Reshaping a minibinder against a Methylobacterium DUF3168 protein

The surface this binder covers is a patch of helices and neighboring loops on a DUF3168 domain-containing protein from Methylobacterium. It mixes small alanines and a leucine with charged side chains and accessible backbone groups. All structures here are computed, as is every judgment of whether a change helps or harms binding; nothing is measured.

Target sequence: MTALSPIIPFRDALRAHLRASEAFKALAGNRIFDEVPTQKPGGQTIVTPYAYIGPMRHTRLEIGCGRAWTVQARLFAVSTANGRAEAWSVVDAMTEALDGLEAFDPALAAPFTMQKMIEVTQAGDVIDPLQAKSVFLDLTTIIARPGPGSED

Starting binder, 65 residues: SNREQMMEVAYEQVTNLEEWAKKAKTEKEKRKARRVADILYGLRKERGLLTEDLRQRFEDVFKAL

The binder's first helix lays Asn16, Leu17 and Trp20 against target Ala26, while its Gln13 hydrogen-bonds to the target's Leu27 backbone and Glu86. The second helix covers target Leu27 with Val36 and Leu40 and reaches toward target Asn82, Glu86 and Glu96. Each round makes one or more swaps in the baseline, the best binder so far.

Round 1 changes leucine 43 to isoleucine and arginine 47 to glutamate, and the binder shows a predicted gain in affinity. Ile43 keeps the packing on target Glu86 and adds Ala85. Arg47 hydrogen-bonded to target Asn82, whereas Glu47 only grazes Ala81 and Asn82. These contacts do not clearly explain the gain, but both swaps enter the baseline.

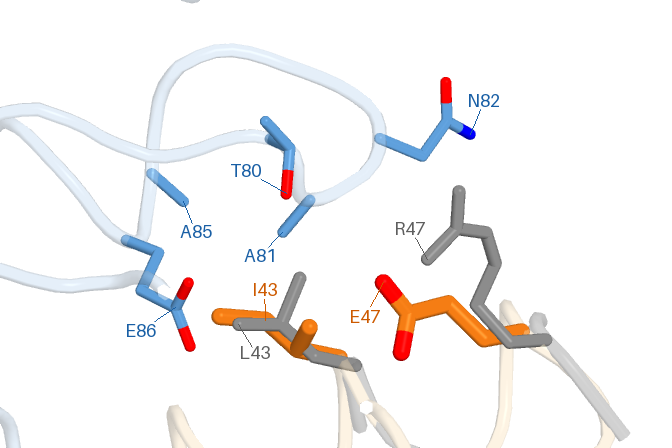
Leucine 43 to isoleucine and arginine 47 to glutamate near target Asn82, Ala85 and Glu86, with old side chains gray, new ones orange and target residues blue. In every panel, a dashed line is a polar contact in that particular model; the text follows the consensus of the predictions, so the two can differ.

Round 2 changes methionine 6 to arginine and glutamine 13 to arginine, after which the binder is expected to bind far more weakly. No reliable placement on the target emerges. Met6 had no steady contact, so suspicion falls on losing the hydrogen-bonding Gln13, though this pair cannot separate the effects.

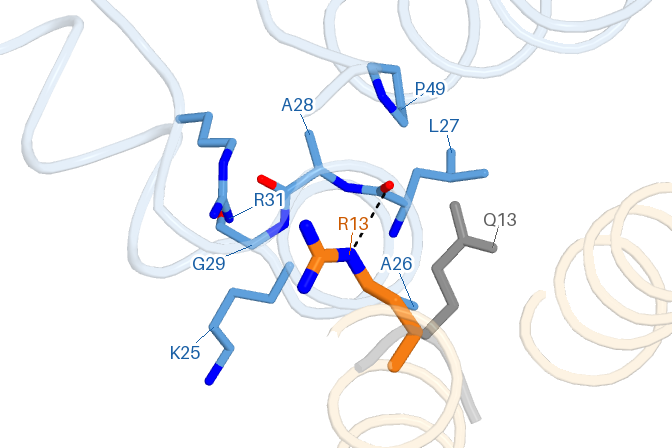
Glutamine 13 to arginine beside target Leu27, Ala28 and Arg31.

In round 3, tryptophan 20 to phenylalanine and glutamate 47 to glutamine together reduce modelled engagement. The smaller ring still covers target Glu22 and Ala23 but misses Ala26, and Gln47 brushes only target Ala81. Reduced coverage or the lost charge could be responsible.

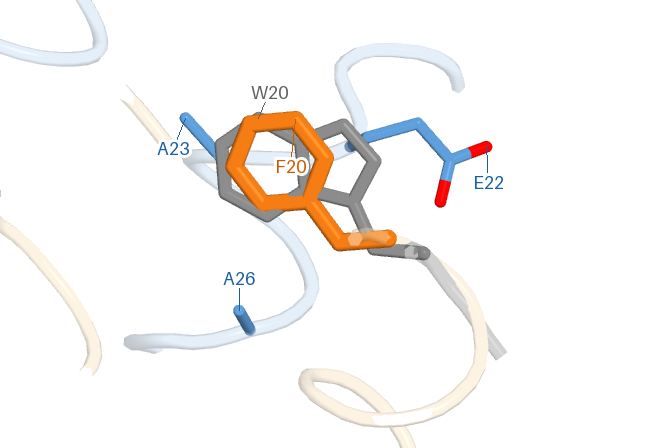
Tryptophan 20 to phenylalanine beside target Glu22, Ala23 and Ala26.

Round 4 grafts glutamine 13 to arginine alone onto the baseline, greatly loosening its predicted grip. Again the binder finds no dependable pose, so this swap is enough to account for round 2. Arginine is probably too long for the site where glutamine meets the target's Leu27 backbone.

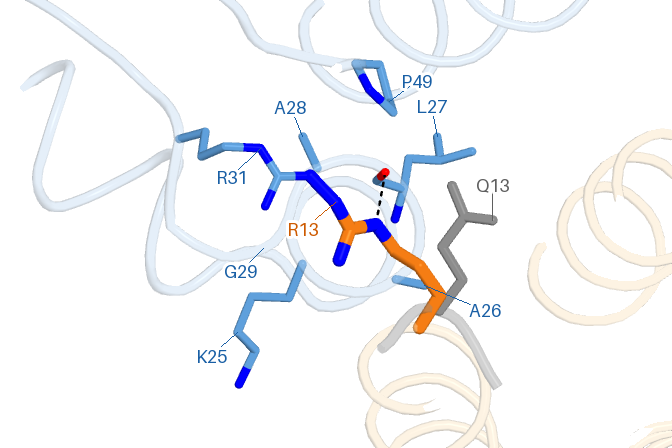
Glutamine 13 to arginine near target Ala26, Leu27 and Gly29.

After glutamine 5 to methionine in round 5, computed affinity is about the same. Hydrogen bonding to target Thr45 gives way to packing on Gln44 and Thr45. This loop appears to accept either kind of contact, and the baseline keeps Gln5.

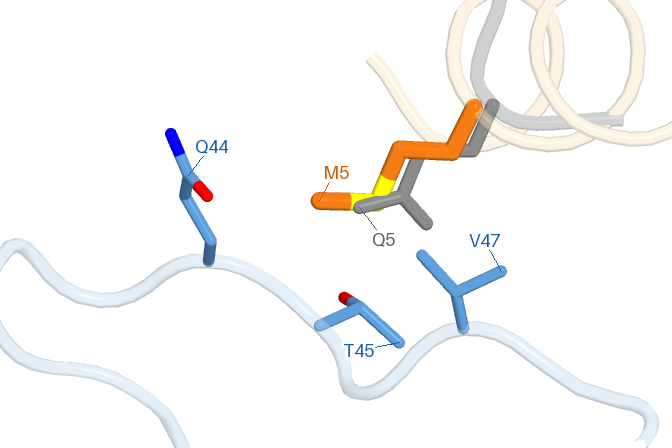
Glutamine 5 to methionine beside target Gln44, Thr45 and Val47.

In round 6, glutamate 12 to methionine and glutamate 46 to leucine are predicted to weaken binding sharply. Glu12 formed a salt bridge with target Arg31 and a hydrogen bond to the Gly29 backbone; methionine merely packs on Ala28. Leu46 grazes target Asn82, and binder Gln5 loses its bond to the target's Thr45 backbone. The missing salt bridge is a plausible, though unisolated, cause.

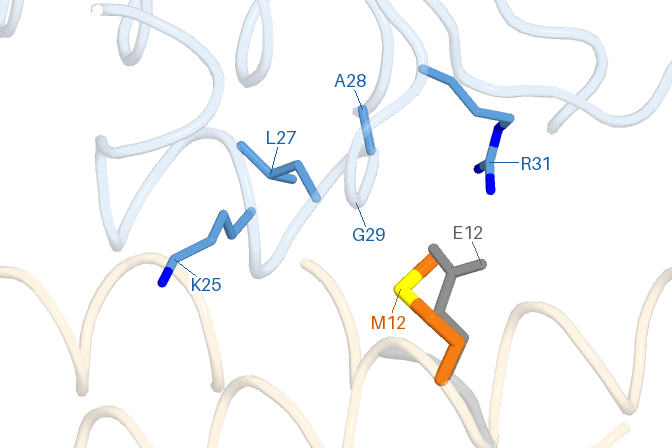
Glutamate 12 to methionine near target Ala28, Gly29 and Arg31.

Round 7 changes lysine 23 to glutamate and arginine 44 to glutamine, with little change in predicted affinity. The salt bridges from Lys23 to target Glu22 and from Arg44 to target Glu86 vanish, as does the bond from binder Gln13 to that same Glu86. Relieving repulsion between binder Lys23 and target Lys25 may compensate, or these bonds may contribute little. Neither swap is kept.

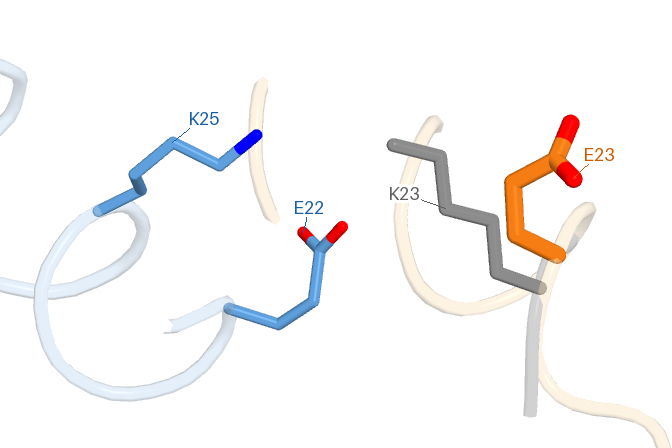
Lysine 23 to glutamate beside target Glu22 and Lys25.

Following valine 9 to tyrosine and lysine 23 to leucine in round 8, the binder is modelled to bind much more weakly. Its position on the target becomes uncertain. Val9 lightly touched target Val47, Thr48 and Pro49, where a tyrosine ring may not fit. Round 7 suggests that Lys23 is replaceable, making crowding at position 9 the likelier cause.

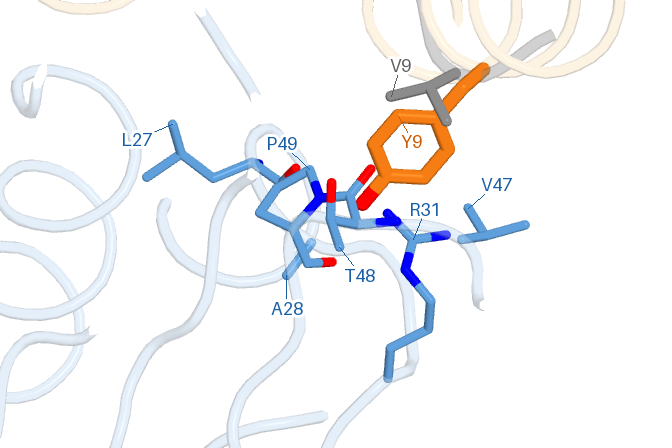
Valine 9 to tyrosine near target Val47, Thr48 and Pro49, with the variant laid onto the baseline's pose.

In round 9, glutamine 13 to leucine greatly reduces predicted engagement. Leucine packs on target Ala26, Leu27 and Ala28 but cannot hydrogen-bond, and new contacts elsewhere do not make up the loss. Alongside the arginine result, this suggests that the site needs both glutamine's size and its polar tip.

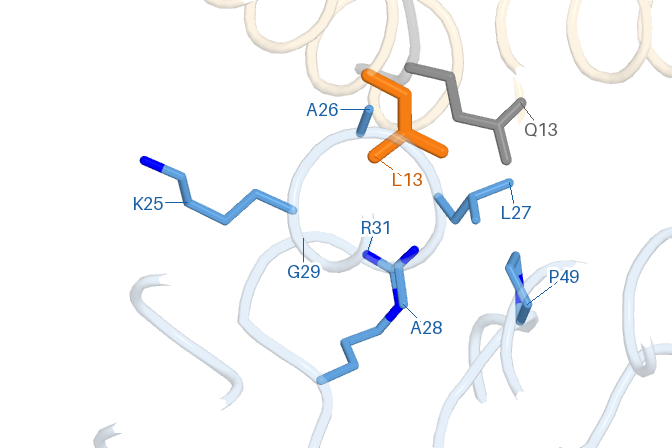
Glutamine 13 to leucine beside target Ala26, Leu27 and Ala28.

Round 10 grafts on glutamate 47 to tryptophan, which loosens the modelled grip considerably. The ring packs on target Thr80, Ala81 and Asn82, which glutamate at most grazed, while binder Ile43 loses target Ala85. Bulk here may displace the helix, or the negative charge may matter; added contact alone is no benefit.

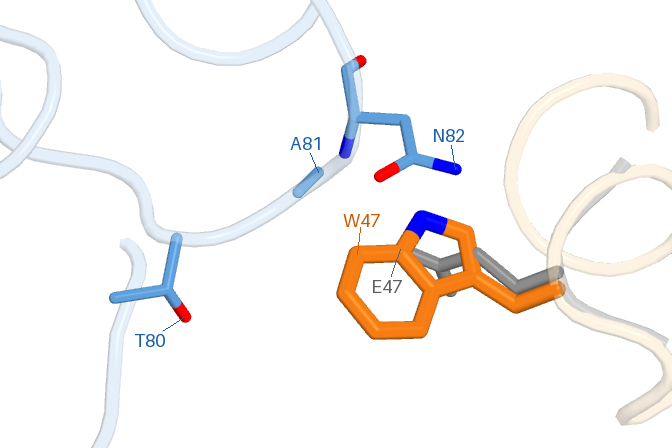
Glutamate 47 to tryptophan near target Thr80, Ala81 and Asn82.

After isoleucine 39 to methionine and glutamate 47 to proline in round 11, expected affinity is lower. Met39 packs on target Ser89 as isoleucine did, and Pro47 just reaches target Asn82. Proline removes a charge and may disturb the end of the helix, but its share of the loss is unknown.

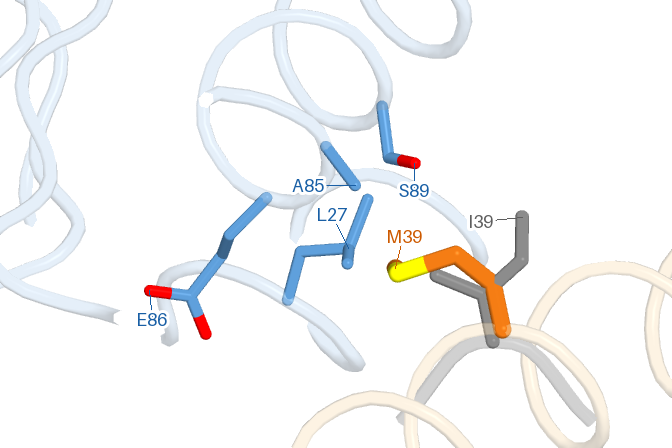
Isoleucine 39 to methionine near target Ala85, Glu86 and Ser89.

In round 12, arginine 35 to histidine is predicted to leave binding essentially unchanged. Arg35 only skimmed target Asp92, and histidine makes no steady contact, so little seems to be at stake. The baseline retains arginine.

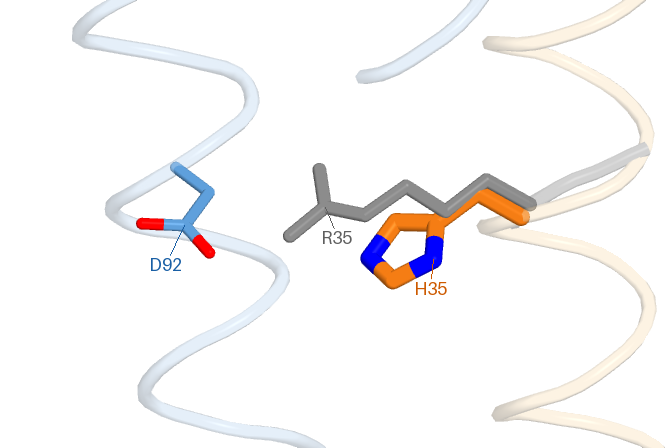
Arginine 35 to histidine near target Asp92.

Round 13 changes glutamate 12 to tyrosine and isoleucine 43 to phenylalanine, giving a large loss of computed affinity. Tyr12 packs on target Gly29 and hydrogen-bonds to the Asn30 backbone, but gives up the salt bridge to Arg31. Phe43 extends its packing to target Ala81. The lost bridge echoes round 6, although the larger ring at 43 may also contribute.

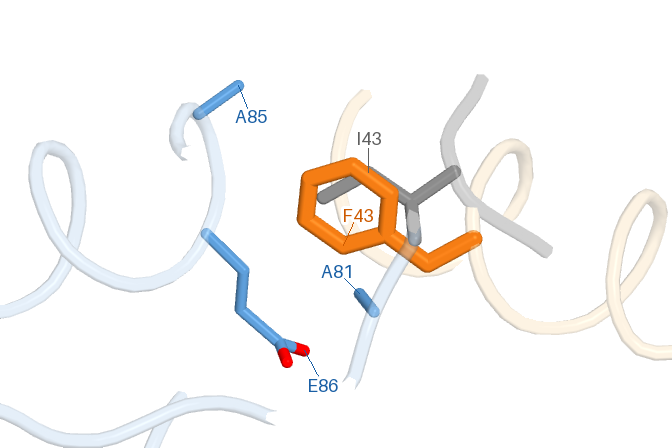
Isoleucine 43 to phenylalanine beside target Ala81, Ala85 and Glu86.

Following leucine 17 to arginine in round 14, the binder is expected to bind far more weakly. Leu17 rested on target Ala26, and the variant has no trustworthy pose. A long, charged side chain probably cannot settle against this small nonpolar surface.

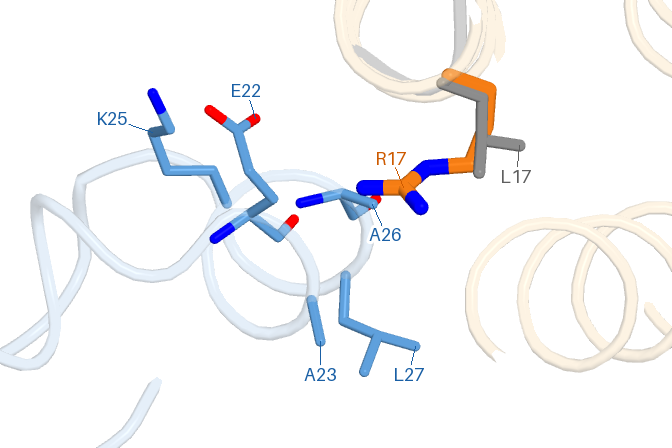
Leucine 17 to arginine near target Ala23, Ala26 and Leu27, with the variant laid onto the baseline's pose.

In round 15, tryptophan 20 to asparagine and isoleucine 39 to threonine greatly reduce modelled engagement. Asn20 retains target Glu22 but leaves Ala23 and Ala26, and Thr39 scarcely reaches target Ser89. Both swaps shrink nonpolar coverage. The result fits round 3 in suggesting a need for tryptophan's broad ring, though neither round isolates it.

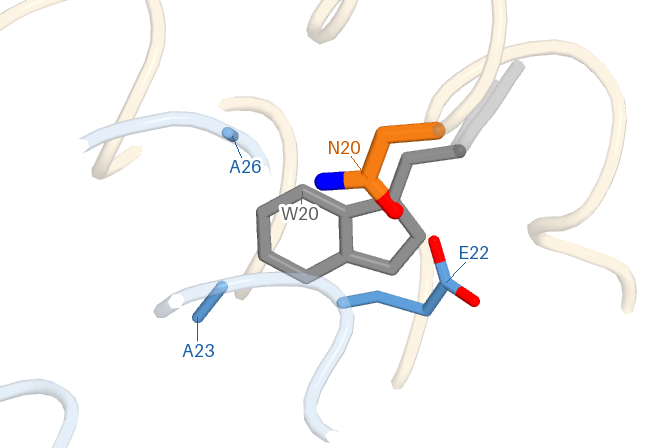
Tryptophan 20 to asparagine beside target Glu22, Ala23 and Ala26.

Round 16 grafts on isoleucine 43 to leucine, which improves the predicted grip. Leucine packs on target Glu86 and gives up Ala85, so the contacts do not explain the gain; leucine's greater preference for helices might. This variant becomes the baseline. It differs from the start only by Glu47, which can therefore be credited with the improvement in round 1.

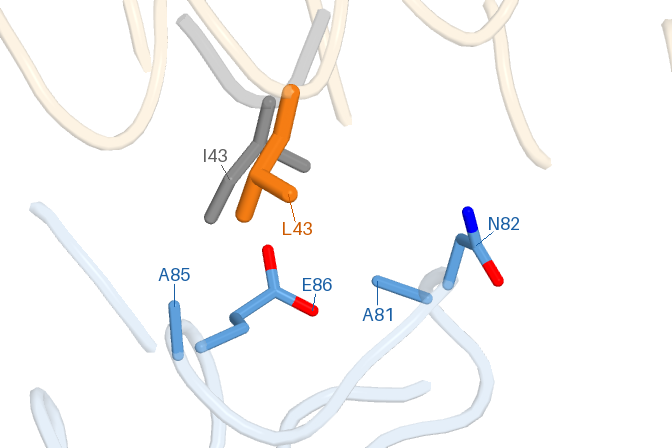
Isoleucine 43 to leucine near target Ala85 and Glu86.

After alanine 33 to valine in round 17, computed affinity stays about level. Neither side chain steadily touches the target. The salt bridge to target Glu96 passes from binder Lys32 to Arg35, suggesting interchangeable partners at this edge. The swap is not kept.

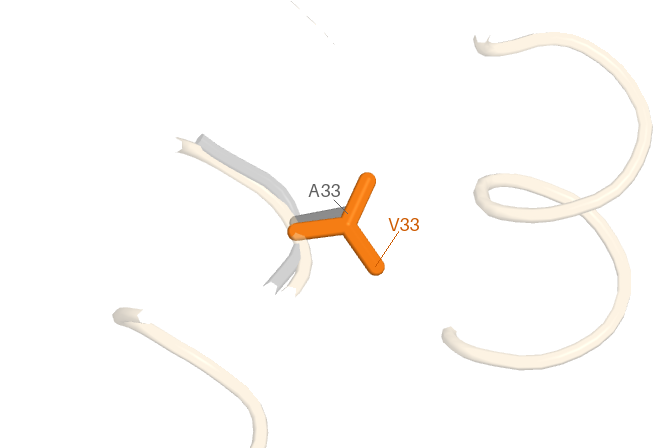
Alanine 33 to valine, with no target residue close enough to be drawn.

In round 18, glutamine 13 to arginine is predicted to weaken the new baseline severely. The hydrogen bonds to target Leu27 and Glu86 again give way to an unresolved pose, so restoring binder Leu43 does not make arginine acceptable.

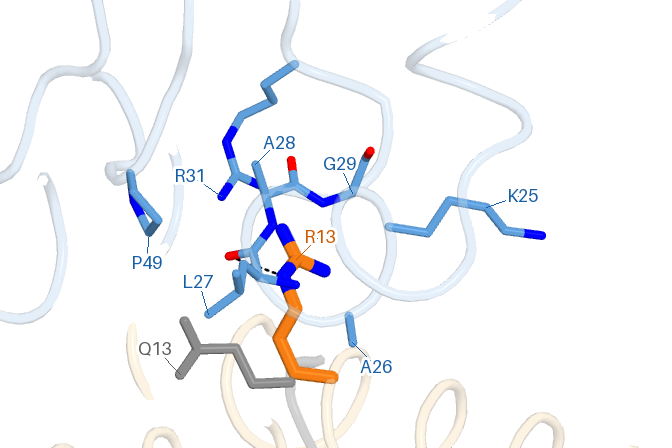
Glutamine 13 to arginine near target Leu27, Gly29 and Arg31.

The best design overall comes from round 16 and carries only arginine 47 to glutamate. It is predicted to bind better than the start, with a confidently modelled interface in which binder Glu46 now hydrogen-bonds to target Asn82.

Final binder: SNREQMMEVAYEQVTNLEEWAKKAKTEKEKRKARRVADILYGLRKEEGLLTEDLRQRFEDVFKAL

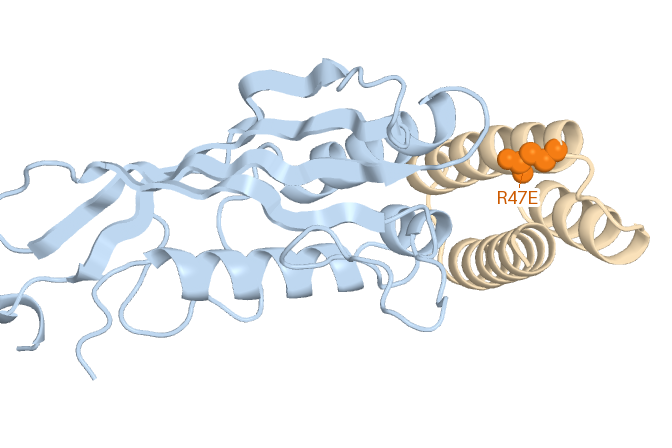
The final complex, with the target pale blue, the binder pale orange and the side chain that differs from the start as orange spheres.

For this target, the predictions favor a binder that keeps glutamine at 13 against the target's Leu27 backbone and leucine at 17 on target Ala26. Paired swaps suggest, less firmly, glutamate at 12 for target Arg31, tryptophan at 20 over the target's alanines, and a small side chain at 9. Binder Val36 and Leu40 cover target Leu27, though neither is varied. Near the target's Asn82 and Glu86, leucine is preferred to isoleucine at binder position 43, and glutamate to arginine at 47. Positions 5, 33 and 35 tolerate the swaps tried, as do 23 and 44 together. The predictions weigh against arginine at 13 or 17, tryptophan at 47, and exchanging the hydrogen bonds of Gln13 for nonpolar packing.